Engineer: The target is a DUF4142 domain-containing protein from Betaproteobacteria.

Target sequence: MRNNLSFFVASVFVIATSSALSQTFVPNDAQILGIIITANTVDIDTSKLAIKISEDKETKIFSERMVIDHLDMNKQAIALAEKQKLSITESDASKNIKYVGEVVIARLESLKGKHFDKAYIDNEVIDHEVLLDTLDKILIPNAQMTELKDALVKFRQSAAAHLEHAKFIQTTVK

Starting binder: DDDLEELREALEELFREILRLYKDDDGDDDDDDFNRFLRLAYRYNQLFIGGDDSDDVNKELEDLLEQMAEIVRRRR

Analyst: All structures and outcomes here are computed predictions, not measurements.

Engineer: Does Y42R, in the binder's second helix, weaken the interaction?

Analyst: No, the predicted interaction tightens, making this variant the running best. Tyrosine rests against target V100, I126 and V130 and hydrogen-bonds to D127. Arginine keeps V100 and V130, forms a salt bridge with D127 and hydrogen-bonds to N123. Its long stem and charged tip seem to suit an acid surrounded by hydrophobic residues.

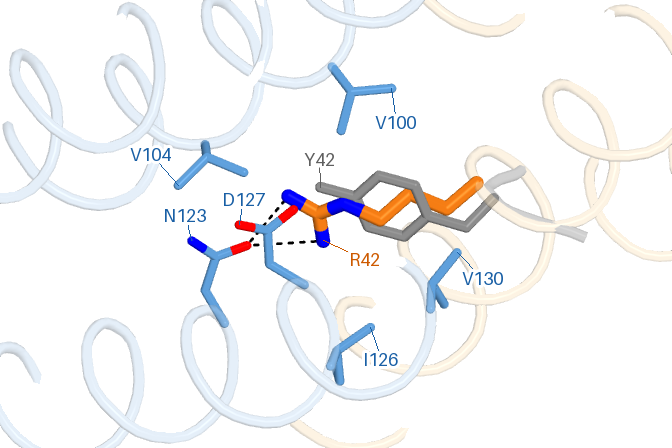
Y42R near target V100, N123, D127 and V130, with the old side chain gray, the new one orange and target residues blue. Throughout, dashed lines are the polar contacts of just the one model drawn; the discussion ignores those that don't recur across predictions.

Engineer: Suppose someone swapped in Q46W and D52E. Would that be an upgrade?

Analyst: No, a predicted downgrade. In helix 2, glutamine's hydrogen bonds to target D133 and T134 give way to tryptophan lying against T134 and I138. Loop residue 52 loses its faint contact with target T24. The missing hydrogen bonds are a plausible cause, though the mutations come together.

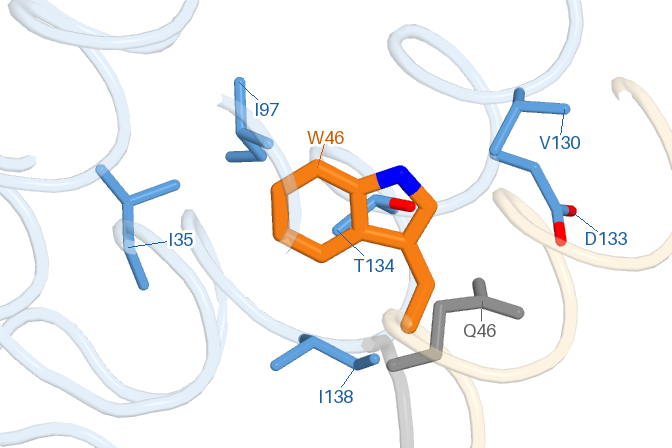
Q46W near target D133, T134 and I138.

Engineer: What does Y22F, in helix 1, do to binding?

Analyst: It weakens predicted binding. Phenylalanine still leans on target R107 and adds a backbone hydrogen bond to it, but binder D25 loses its salt bridge with R107 and its hydrogen bond to target S110. The hydroxyl may help position that neighboring loop.

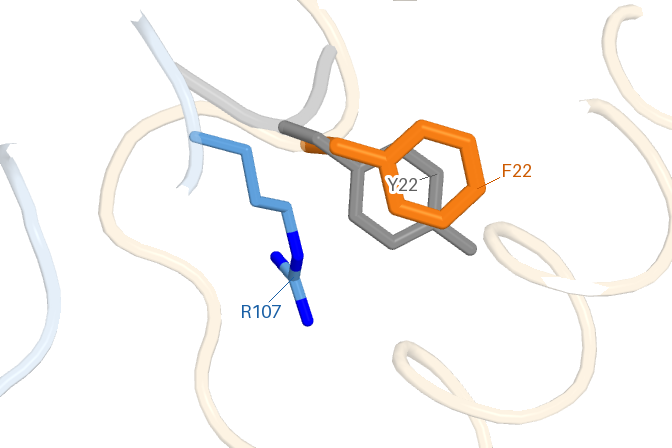
Y22F beside target R107.

Engineer: Is the effect of N35H with R39Y on affinity positive, negative, or null?

Analyst: Negative, by prediction. Both helix 2 positions still touch target I126, and the rings reach A119 and V130. However, asparagine's hydrogen bond to target D122 and arginine's salt bridge with E129 disappear. The added packing apparently fails to compensate, but neither mutation can be singled out.

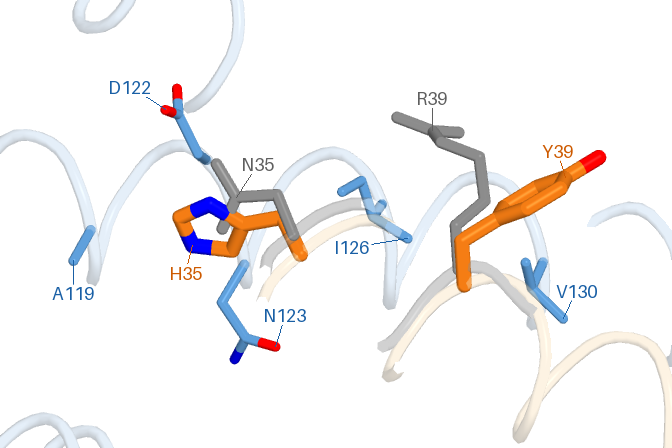
N35H and R39Y near target A119, D122, I126 and V130.

Engineer: Do R8K and N45D together weaken the interaction?

Analyst: Yes, the modelled interaction weakens. Lysine in helix 1 preserves the salt bridge with target D92. Aspartate in helix 2 still hydrogen-bonds to target N96 but loses asparagine's bond to the A93 backbone. That may be the cost, since aspartate cannot donate to a carbonyl, though it is not tested alone.

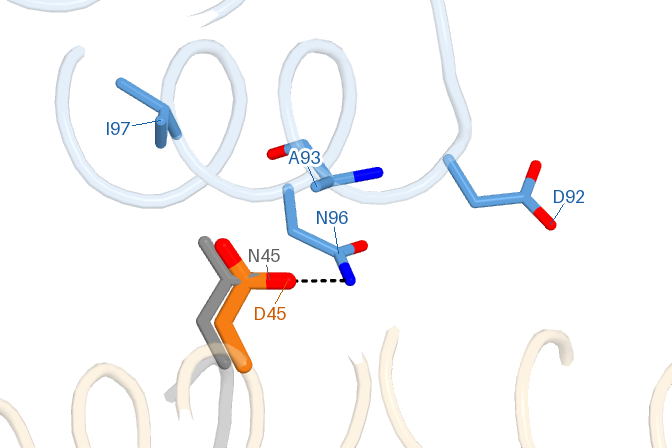
N45D near target D92, A93 and N96.

Engineer: Suppose someone swapped in N45V and Q46Y. Would that improve binding?

Analyst: No, the prediction is a downgrade. Valine stays against target A93 and N96, and tyrosine meets I97, V130 and T134, but the hydrogen bonds made by both original amides vanish. This stretch seems to need polar partners as well as surface coverage.

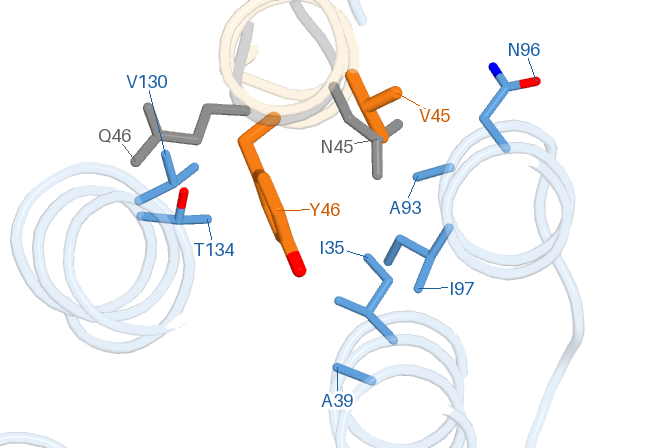
N45V and Q46Y near target A93, N96, I97, V130 and T134.

Engineer: What does pairing Y22F with Q46M do?

Analyst: It weakens computed binding. Methionine touches target D133, T134 and I138 without glutamine's hydrogen bonds. Phenylalanine trades packing against target R107 for a backbone bond, and binder D25 again loses its salt bridge. Y22F is already unfavorable alone, so methionine's share is unclear.

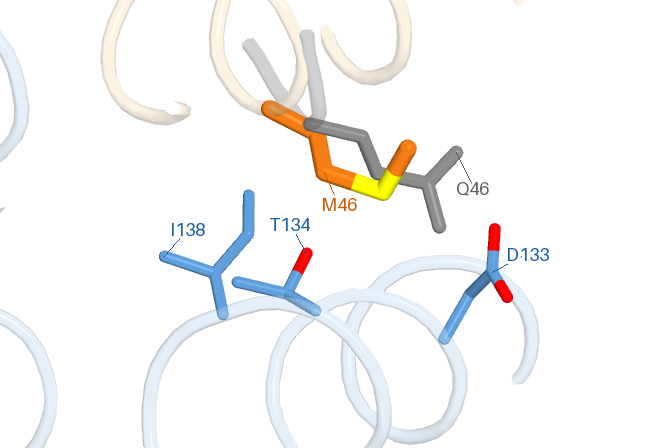
Q46M near target D133, T134 and I138.

Engineer: Is the effect of L38F with I49D positive, negative, or null?

Analyst: Strongly negative in the prediction, which no longer places the binder reliably. In the running best, these helix 2 residues fit against the target, L38 at V104 and N123, and I49 at F25, A93 and I138. A charge in that hydrophobic patch could be costly, as could a bulky ring at 38, but there are no dependable new contacts to tell us.

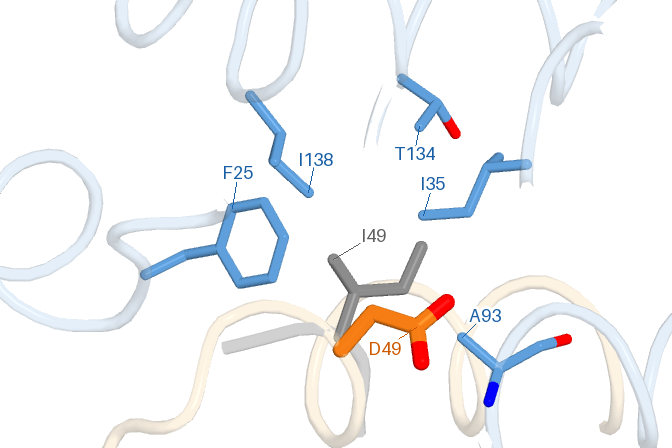
I49D laid onto the earlier pose, near target F25, A93 and I138.

Engineer: Does G50N, at the end of helix 2, weaken the interaction?

Analyst: Yes, it is predicted to. Glycine grazes target F25, and asparagine only brushes F25 and I138, finding no hydrogen bond. Elsewhere, binder I18 loses contact with target V103, and binder D25 with target S110. The local contacts do not clearly explain the decline.

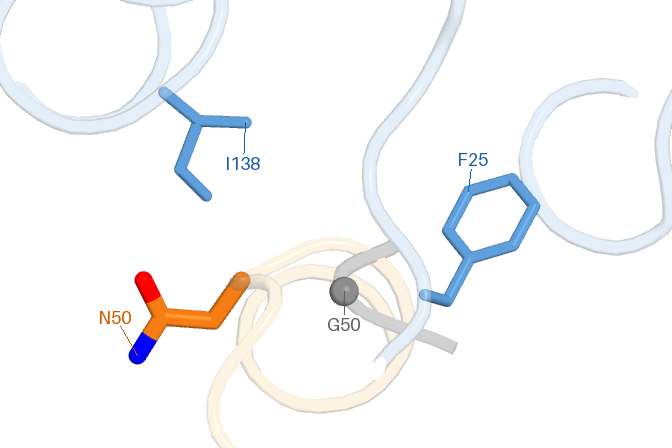
G50N near target F25 and I138.

Engineer: Suppose someone swapped in R42T. Would that be an upgrade?

Analyst: No, a large predicted downgrade. Threonine retains only target V130, giving up the D127 salt bridge, the N123 hydrogen bond and the V100 contact. Tyrosine and arginine both reach D127, so length and a polar tip probably matter here.

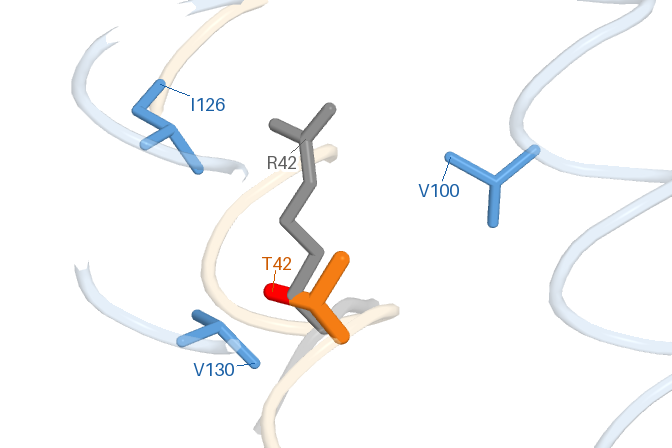
R42T near target V100, I126 and V130.

Engineer: What does Y22N do to binding?

Analyst: Modelled binding weakens. Asparagine still contacts target R107 and adds hydrogen bonds to it and the A106 backbone, yet binder D25 loses its backbone bonds to R107 and S110. As with phenylalanine, replacing tyrosine seems to unsettle the loop, outweighing local gains.

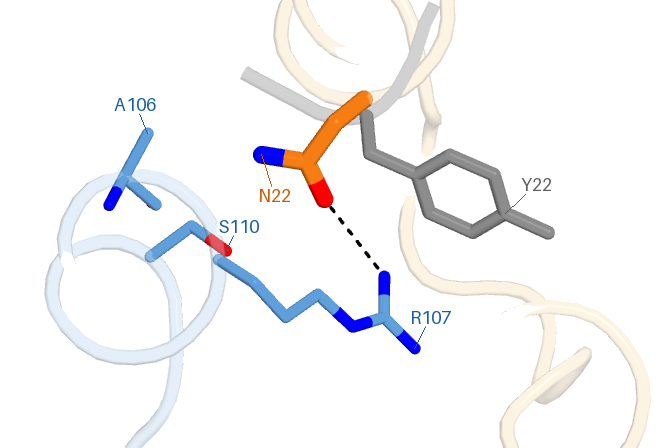
Y22N near target A106, R107 and S110.

Engineer: Is the effect of F48L with G50L positive, negative, or null?

Analyst: Positive, as computed, and this variant becomes the running best, keeping Y42R. At the end of helix 2, L48 adds target A93 to phenylalanine's D92 contact, while L50 settles against I138 where glycine only skimmed F25. The binder shifts, and its N45 loses the hydrogen bond to target N96. Leucine may suit this hydrophobic edge better than asparagine does, but the credit belongs to the pair.

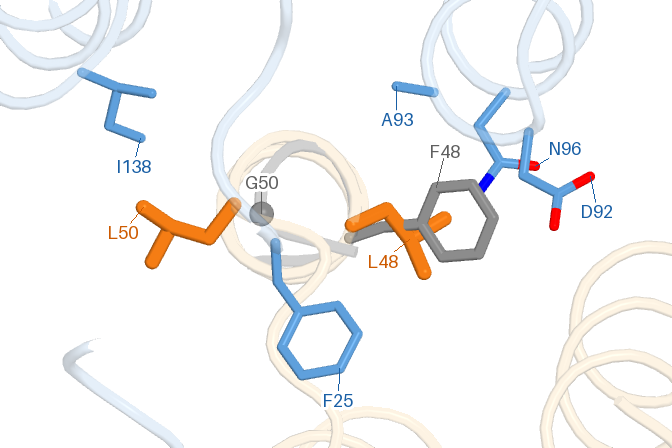
F48L and G50L near target F25, D92, A93 and I138.

Engineer: Do R39L and G51L weaken the interaction?

Analyst: No, the predicted interaction is essentially unaffected, so neither is kept. L39 holds on to target I126 without the E129 salt bridge, and loop residue 51 goes from grazing target F25 to resting on it. Either both changes matter little or they cancel.

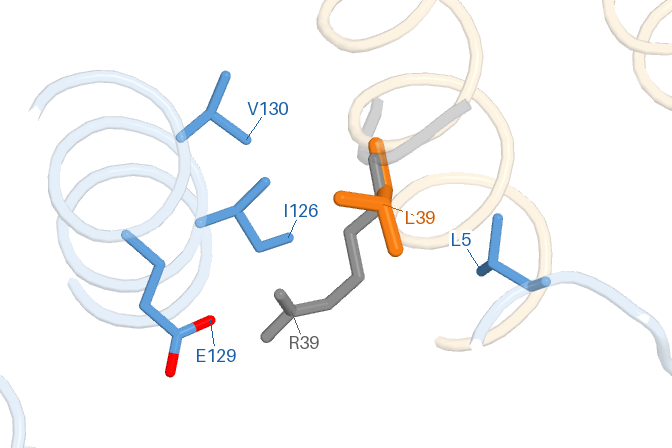
R39L near target I126, E129 and V130.

Engineer: Suppose someone swapped in L19K, in helix 1. Would that be an upgrade?

Analyst: Yes, a predicted upgrade, and it joins the running best. Leucine contacts target V103. Lysine keeps that, adds A106 and forms a salt bridge with E102. Binder N45 also regains its bond to target N96, though a few other contacts go. As at 42, a long basic side chain seems able to cover hydrophobic surface while reaching an acid.

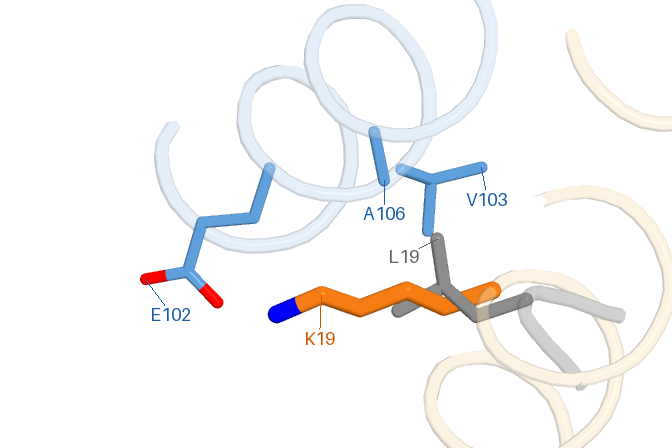
L19K near target E102, V103 and A106.

Engineer: What does L11Y with Q46A do to binding?

Analyst: It is expected to weaken it. In helix 1, tyrosine lies against target N96 and Y99, where leucine hardly reaches N96. Alanine, however, gives up target V130 and the hydrogen bonds to D133 and T134. That loss may outweigh the gain, although neither mutation is isolated.

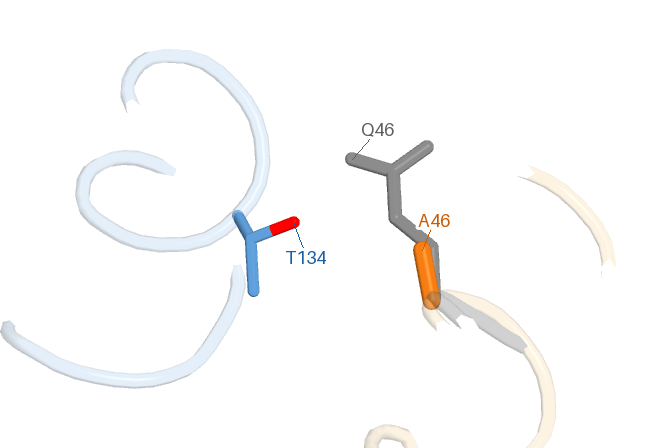
Q46A beside target T134.

Engineer: Is the effect of D24G with D31Q positive, negative, or null?

Analyst: Null in the prediction, so the running best stands. Loop residue 24 goes from slight contact with target S110 to backbone bonds with R107 and S110. In helix 2, glutamine removes a likely repulsion with target D122 and hydrogen-bonds to R107, but forfeits salt bridges with R107 and K118. The binder shifts, and its D26 pairs with R107. Gains and losses may balance.

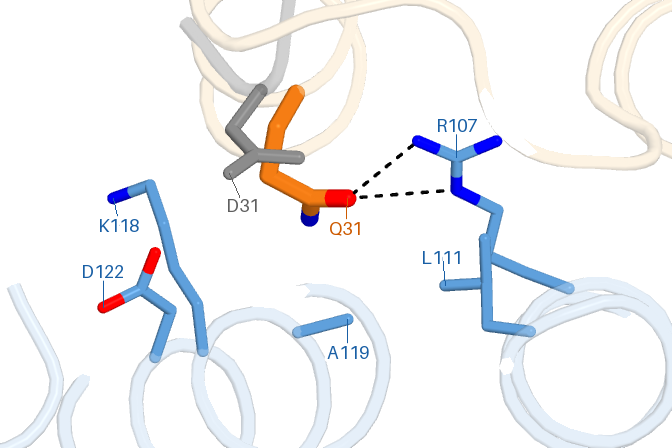
D31Q near target R107, K118, A119 and D122.

Engineer: Which design is best overall?

Analyst: The one carrying L19K, Y42R, F48L and G50L, with a confidently modelled interface and far better predicted binding than the start.

Its sequence: DDDLEELREALEELFREIKRLYKDDDGDDDDDDFNRFLRLARRYNQLLILGDDSDDVNKELEDLLEQMAEIVRRRR

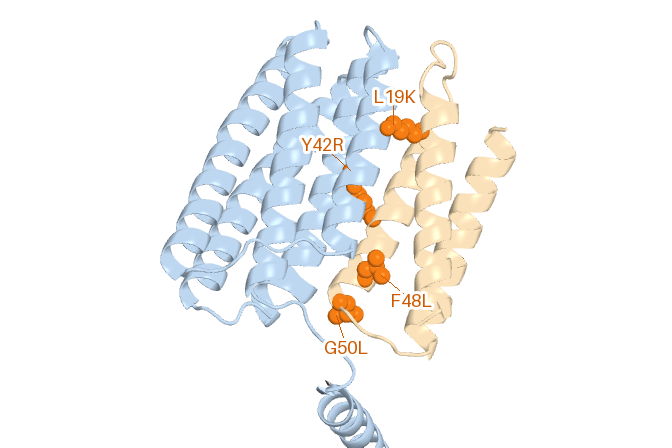
The final complex, with the target pale blue, the binder pale orange and side chains that differ from the start as orange spheres.

Engineer: What does this target want from a binder?

Analyst: The predictions favor long basic side chains at binder positions 42 and 19, reaching target D127 and E102 across hydrophobic surface, and tyrosine at 22 against target R107. These have the clearest support, from single mutations.

Paired mutations suggest keeping the binder's amides: N35 for target D122, N45 for A93 and N96, and Q46 for D133 and T134. They also favor leucines at 48 and 50, with L38 and I49 retained against target V104 and I138. Binder F15 and F34 cover target V103, though neither is varied. Positions 24, 31, 39 and 51 look more tolerant.

The predictions argue against shortening residue 42, placing asparagine at 50, trading those amides' hydrogen bonds for packing alone, and combining a ring at 38 with a charge at 49.